Biochemist: The target is a DUF3303 domain-containing protein from Pseudonocardia: MLWYCRYKWHSHTTVDALRTRILEQDAAGTNHPERIRGWYDLAGGGAGFMLIDTDEPRELTDMLQPYMDLLTWDVHAVYEQPSYEAIVESFRQRATAE

The starting design is a 75-residue minibinder: SGEYYLLRKTEELDSGDTVEVVIIYEYDEDEDKYTYVAYGASSDNYSIAVEEAKDMTFEELLDLMEAVMEELKAQ

In silico complex, binder last:
Amino acid sequence: MLWYCRYKWHSHTTVDALRTRILEQDAAGTNHPERIRGWYDLAGGGAGFMLIDTDEPRELTDMLQPYMDLLTWDVHAVYEQPSYEAIVESFRQRATAE
Amino acid sequence: SGEYYLLRKTEELDSGDTVEVVIIYEYDEDEDKYTYVAYGASSDNYSIAVEEAKDMTFEELLDLMEAVMEELKAQ
């Protein structure tokens, strides 16, 4: 199952604090980098989102909760569409069938 | 609110770097309406997110994906 995990930094969260936490959780084995399908930071900083692929709710909790003093999470299940090329081809087929 | 969806496009640059764009959107079946929620764009060396709540047609979402991909390739 794919999860859209939006985050926003708390007002006092710093780059150094977040980087240090990431290293600590990597050493603890709770980051599960193999589950991360994407990680996108807002261009101005202070927010972004991750795409996490897991069927285990405990694993998602382990990945996100260690950061809740630094970040606020907003989490949604998401359905990945077929590739862009496949969608465009599907549209062409629907247009010719009409 | 409706279901959340992800659309992904990946391309390889002449440099050998891979670039990728993902668009997150919400679809309302009752109104047949798409709401753009966010995109993420990345290469081997960096990633960025842009967030916005904006009603779009699906064709406009595809146009957004193309525009973001072109901008990313120009860097």

How does it sit?

Structural biologist: The binder's first strand pairs with the target's backbone at Tyr79 and Gln81, and its fourth with target Asp41. Between them, its sheet covers target Tyr4, Tyr40, Phe49 and Leu51, while its helix meets target Tyr84, Ile87 and Phe91. All structures and binding effects here are computed predictions, not measurements.

Biochemist: What does tyrosine in place of the binder's Leu6 do to binding?

Structural biologist: It is predicted to weaken it. This first-strand position keeps its backbone pairing and gains hydrogen bonds to target Arg37 and Glu80, but trades target Leu51 for Leu2. Leucine's hydrophobic fit may be worth more than those polar bonds.

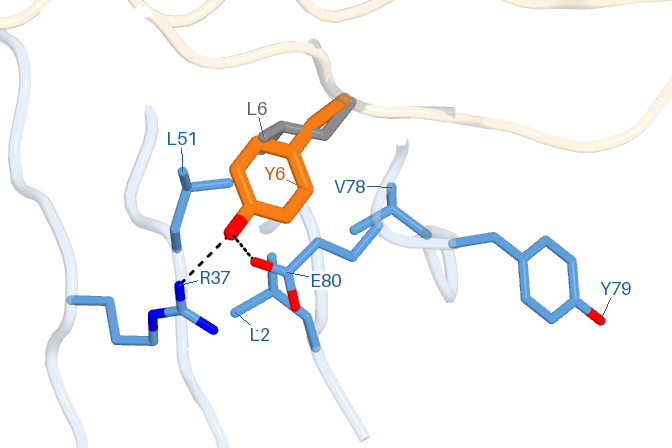
Tyrosine (orange) in place of Leu6 (gray), with target Leu2, Arg37, Leu51 and Glu80 in blue. Here and below, any dashes link polar atoms that lie close in one sampled model; only those that persist from model to model count as bonds in the text.

Biochemist: With isoleucine in place of Ala49, on the binder's fourth strand, would binding get stronger?

Structural biologist: No, it should stay about the same. Isoleucine adds contact with target Gly48 but loses the backbone hydrogen bond to Asp41, which may cancel any gain.

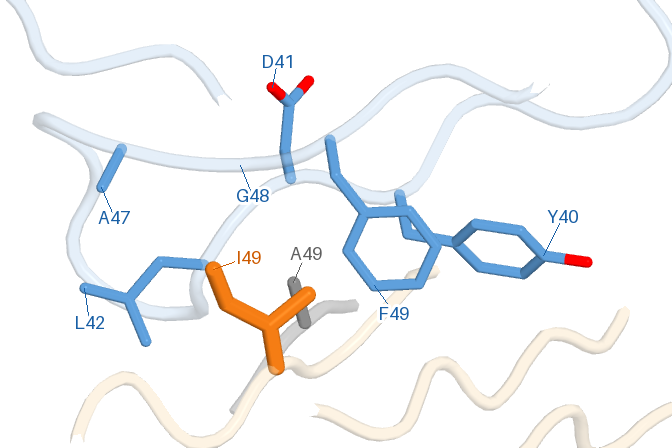
Isoleucine in place of Ala49, near target Tyr40, Asp41, Leu42, Gly48 and Phe49.

Biochemist: Would you expect threonine in place of Ala49 to bind less well?

Structural biologist: No, I'd expect comparable binding. Threonine reproduces alanine's contacts with target Tyr40, Asp41, Leu42 and Phe49, backbone bond included, and its hydroxyl finds no target partner.

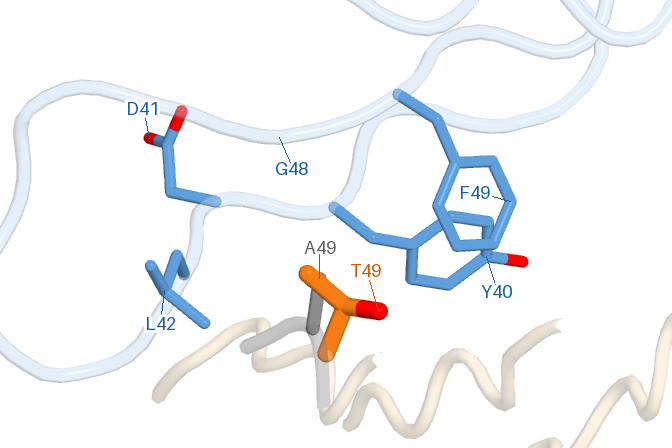
Threonine in place of Ala49, near target Tyr40, Asp41, Leu42 and Phe49.

Biochemist: How does serine in place of Ala49 change affinity?

Structural biologist: The prediction is that it rises. Serine keeps the bond to target Asp41 and adds hydrogen bonds to the backbone of Tyr40 and Leu42, perhaps easier for a small, unbranched residue. Binder Arg8 also gains a backbone bond to target Tyr84. This variant becomes the current lead.

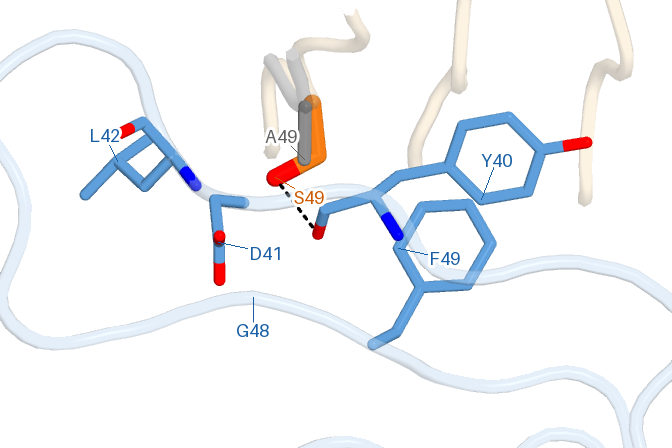
Serine in place of Ala49, near target Tyr40, Asp41, Leu42 and Phe49.

Biochemist: Would serine in place of Glu66, in the binder's helix, bind better or worse than the current lead?

Structural biologist: Neither; it's modelled as about the same. Serine still hydrogen-bonds to target Tyr84, so the extra surface glutamate lays against that residue seems dispensable.

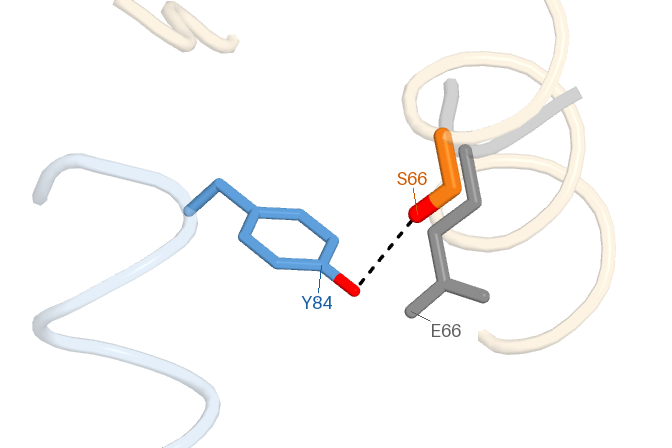
Serine in place of Glu66, beside target Tyr84.

Biochemist: Tell me whether arginine in place of the binder's Glu51 leaves binding better or worse.

Structural biologist: Worse, by prediction. Glutamate on the fourth strand forms a salt bridge with target Arg6. Arginine only grazes target Leu42, and losing that charge pairing is the likely cost.

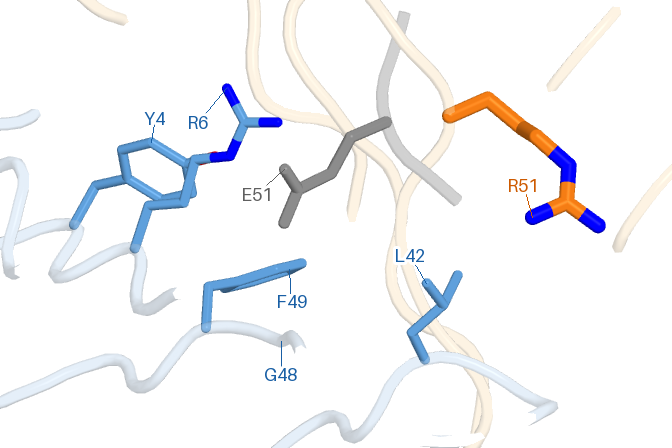
Arginine in place of Glu51, near target Arg6 and Leu42.

Biochemist: What about leucine in place of Tyr39, on the binder's third strand?

Structural biologist: It strengthens predicted binding and joins Ser49 in the current lead. Either residue hardly reaches target Phe49. Binder Ala38 gains contact with target Tyr4, and binder Val22 loses target Leu51, but the same shifts occur in variants that don't improve, so the contacts don't explain this.

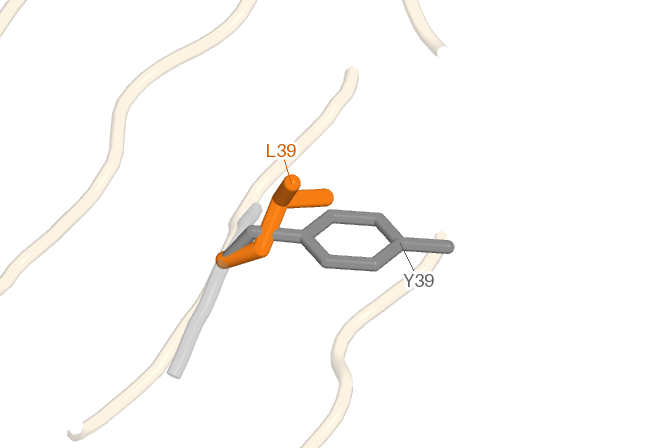
Leucine in place of Tyr39, with no target residue close enough to draw.

Biochemist: If the binder carried phenylalanine in place of that Leu39, would binding get stronger?

Structural biologist: No, it's expected to weaken. The position stays marginal to the interface, while binder Leu7 shifts from target Gln81 to Ile87. With both aromatics trailing leucine, I suspect an indirect effect on the binder's own packing.

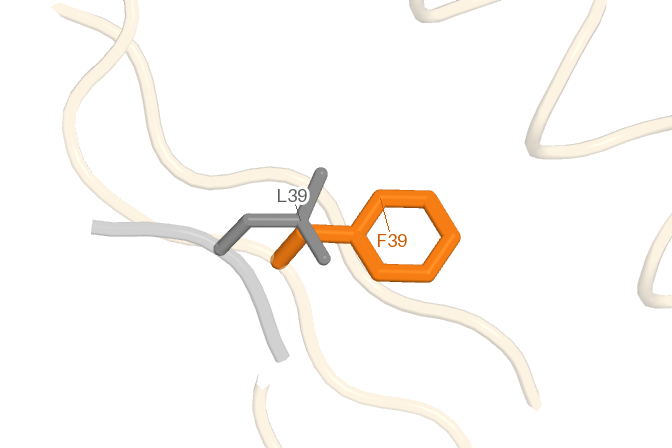
Phenylalanine in place of Leu39, with no target residue close enough to draw.

Biochemist: Should I anticipate weaker binding with phenylalanine in place of the binder's Val50?

Structural biologist: No, similar binding is predicted. This fourth-strand valine has no lasting contact with the target, and the ring merely brushes target Arg6 and Leu42, apparently too lightly to matter.

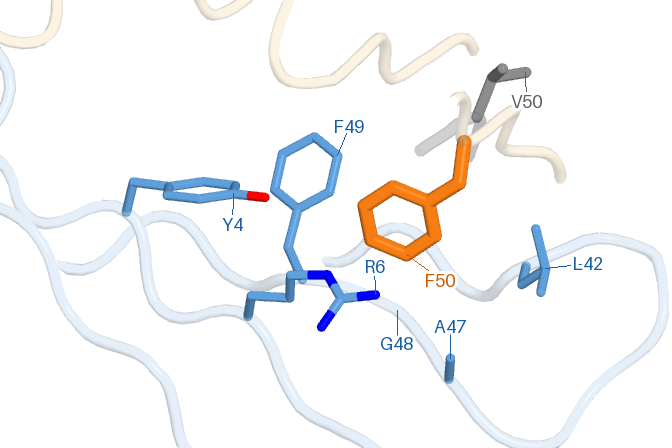
Phenylalanine in place of Val50, near target Arg6 and Leu42.

Biochemist: How does tryptophan in place of Met65, in the binder's helix, affect affinity?

Structural biologist: It probably lowers it, going by the prediction. Both residues lie against target Tyr84, but with tryptophan, binder Arg8 and Lys9 lose their hold on Tyr84, and Lys9 its salt bridge to target Glu85. The bulky ring may displace that part of the target.

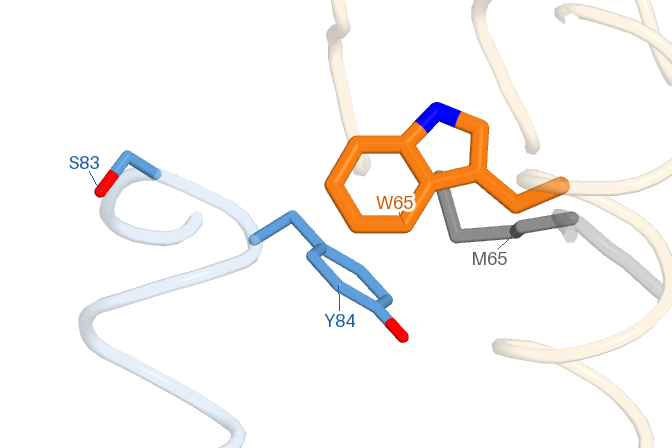
Tryptophan in place of Met65, beside target Ser83 and Tyr84.

Biochemist: Is lysine in place of the binder's Leu62 better or worse than the current lead?

Structural biologist: It's computed to bind worse. Leucine rests against target Tyr84, whereas lysine moves to Val88 and brings its positive charge near Arg92. Binder Arg8 also loses its backbone bond to Tyr84. Repulsion and lost hydrophobic contact plausibly both contribute.

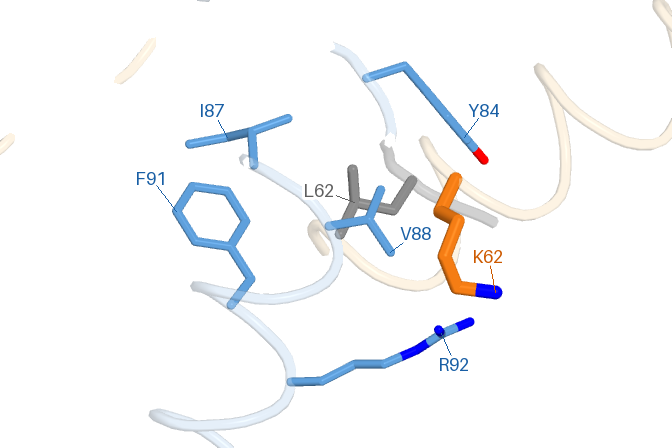
Lysine in place of Leu62, near target Tyr84, Val88 and Arg92.

Biochemist: And leucine in place of the binder's Ala38, better or worse?

Structural biologist: Far worse, the predictions say. This third-strand alanine nestles against target Tyr4 and Phe49. Leucine holds neither, and binder Val37 and Val22 lose contact with those same rings. There seems to be too little room for a bigger side chain.

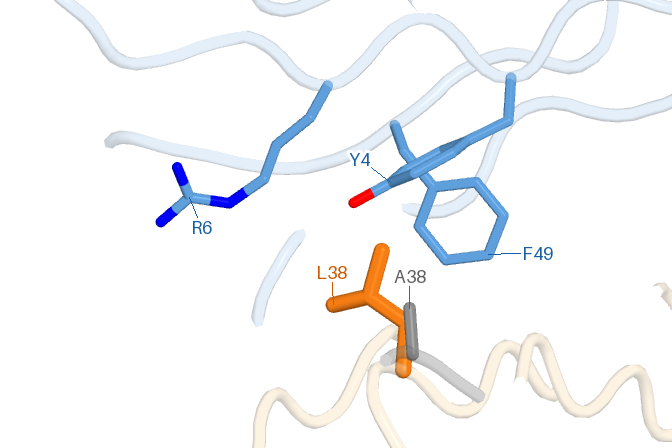
Leucine in place of Ala38, near target Tyr4, Arg6 and Phe49.

Biochemist: What does glycine in place of the binder's Ser49 do?

Structural biologist: It strengthens modelled binding. Glycine gives up serine's contacts with target Tyr40 and Phe49 but keeps the backbone bond to Asp41. Some contacts elsewhere go too, yet binder Ser47 gains a hydrogen bond to target Trp39's backbone, Ile48 meets target Ala43, and Glu51 bonds to target Tyr4. Removing the side chain may let the strand settle closer. The current lead now carries Leu39 and Gly49.

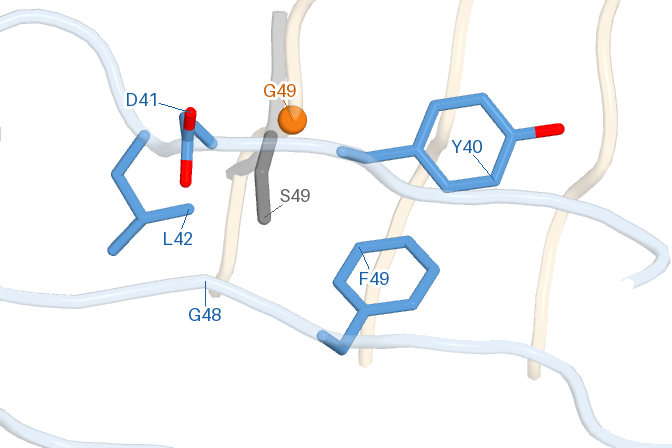
Glycine in place of Ser49, near target Tyr40, Asp41, Leu42 and Phe49.

Biochemist: Would tyrosine in place of the binder's Glu51 tighten binding?

Structural biologist: No, it's predicted to loosen it. Tyrosine adds contact with target Gly48 and Phe49, bonding to Gly48's backbone, but forfeits the Arg6 salt bridge and the Tyr4 hydrogen bond. As with arginine, the missing negative charge looks responsible.

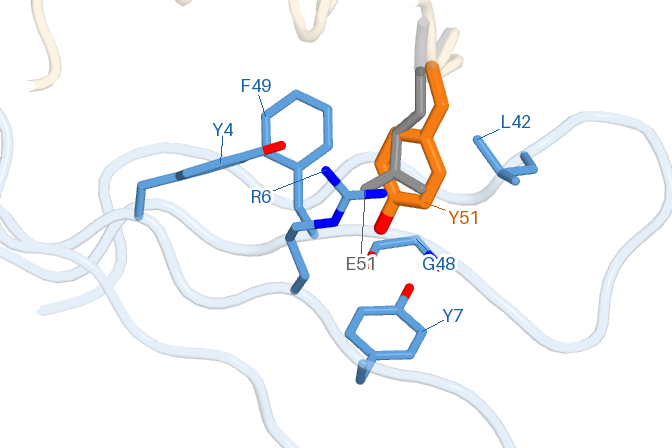
Tyrosine in place of Glu51, near target Tyr4, Arg6, Gly48 and Phe49.

Biochemist: Would you expect leucine in place of Val22, on the binder's second strand, to bind less well?

Structural biologist: No, I'd expect much the same binding. Leucine keeps target Tyr40 and Leu51 and also reaches Phe49, while binder Met65 loses target Tyr84. Either aliphatic residue seems to suit this hydrophobic patch.

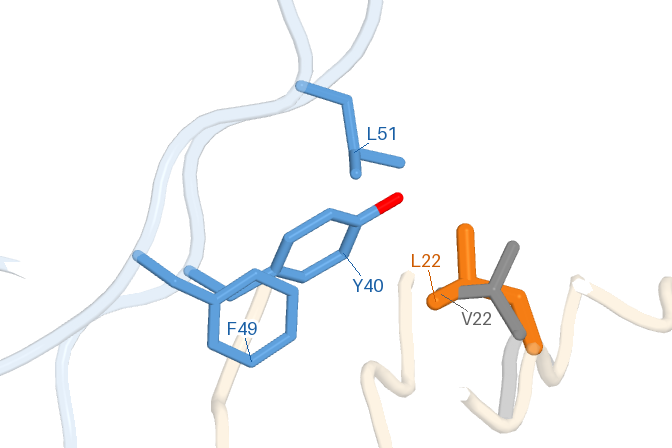
Leucine in place of Val22, near target Tyr40, Phe49 and Leu51.

Biochemist: How does serine in place of the binder's Ala41 change affinity?

Structural biologist: Predicted affinity is essentially unchanged. Both residues only skim target Tyr40 from the third strand, and the hydroxyl makes no new bond across the interface.

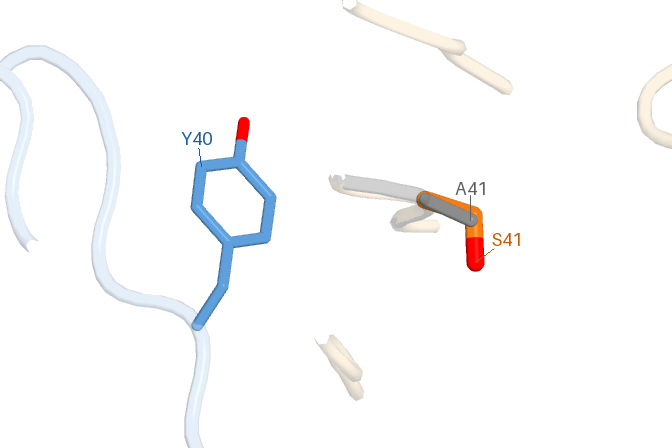
Serine in place of Ala41, near target Tyr40.

Biochemist: Would glutamate in place of the binder's Leu6 bind better or worse than the current lead?

Structural biologist: Much worse, as modelled. The backbone pairing survives, but glutamate abandons target Leu51 and sits near the similarly charged Glu80. Binder Arg8 and Lys9 lose their salt bridges to target Glu80 and Glu85. Tyrosine also lost Leu51, and repulsion may explain the steeper fall here.

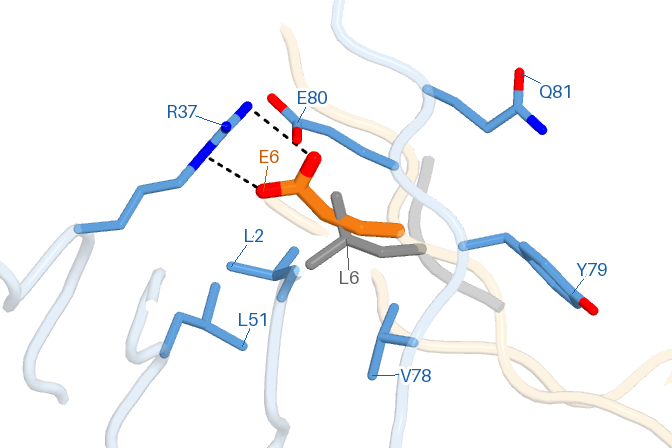
Glutamate in place of Leu6, near target Leu2, Leu51 and Glu80.

Biochemist: Tell me how tryptophan in place of the binder's Tyr4 compares.

Structural biologist: Predicted binding looks about equal. Tryptophan preserves the first strand's contacts with target Tyr4, His76, Val78 and Tyr79, and adds a hydrogen bond to His76. Binder Tyr25 loses its bond to target Gln81, and Val37 its contact with target Tyr4, perhaps offsetting that.

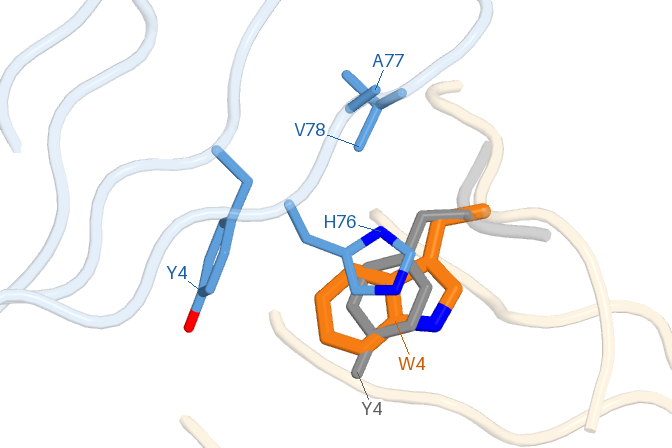
Tryptophan in place of binder Tyr4, near target Tyr4, His76 and Val78.

Biochemist: What does glutamine in place of the binder's Gly49 do to binding?

Structural biologist: It's expected to weaken it. The backbone bond to target Asp41 disappears, leaving only a glancing contact with Leu42. Binder Ile48 loses target Ala43, and Glu51 its bond to target Tyr4, suggesting that the long side chain pushes the strand away.

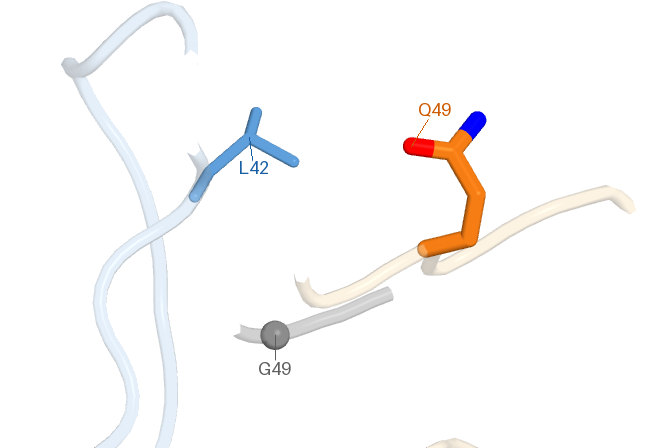
Glutamine in place of Gly49, with the old binder laid onto the new pose, near target Leu42.

Biochemist: Which design comes out best overall?

Structural biologist: The one with leucine in place of Tyr39 and glycine in place of Ala49. It is predicted to bind far better than the starting design, with a confidently modelled interface.

Its sequence is: SGEYYLLRKTEELDSGDTVEVVIIYEYDEDEDKYTYVALGASSDNYSIGVEEAKDMTFEELLDLMEAVMEELKAQ

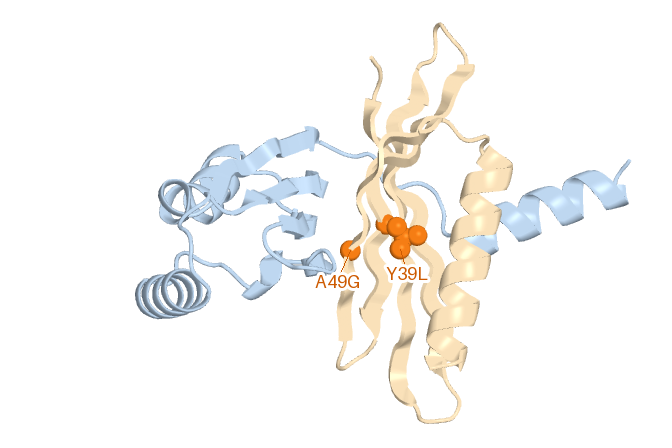
The final complex, with the target pale blue, the binder pale orange and side chains that differ from the start as orange spheres.

Biochemist: So what does this target want from a binder?

Structural biologist: The predictions favor backbone pairing on both sides of the binder's sheet: positions 4 and 6 with target Tyr79 and Gln81, and position 49 with target Asp41. Glycine does best at 49, followed by serine. Position 38 favors little alanine against target Tyr4 and Phe49.

Hydrophobic contact comes from binder Leu6 against target Leu51, tyrosine or tryptophan at 4, valine or leucine at 22, and Leu62 and Met65 against target Tyr84. Binder Glu51, Arg8 and Lys9 supply opposite charges for target Arg6, Glu80 and Glu85. Leucine is preferred at binder position 39, probably indirectly, while 41, 50 and 66 tolerate the changes tried.

The predictions argue against added bulk at binder positions 38 and 65, glutamine at 49, aromatics at 39, giving up Leu6 or Glu51, and placing like charges beside target Glu80 or Arg92.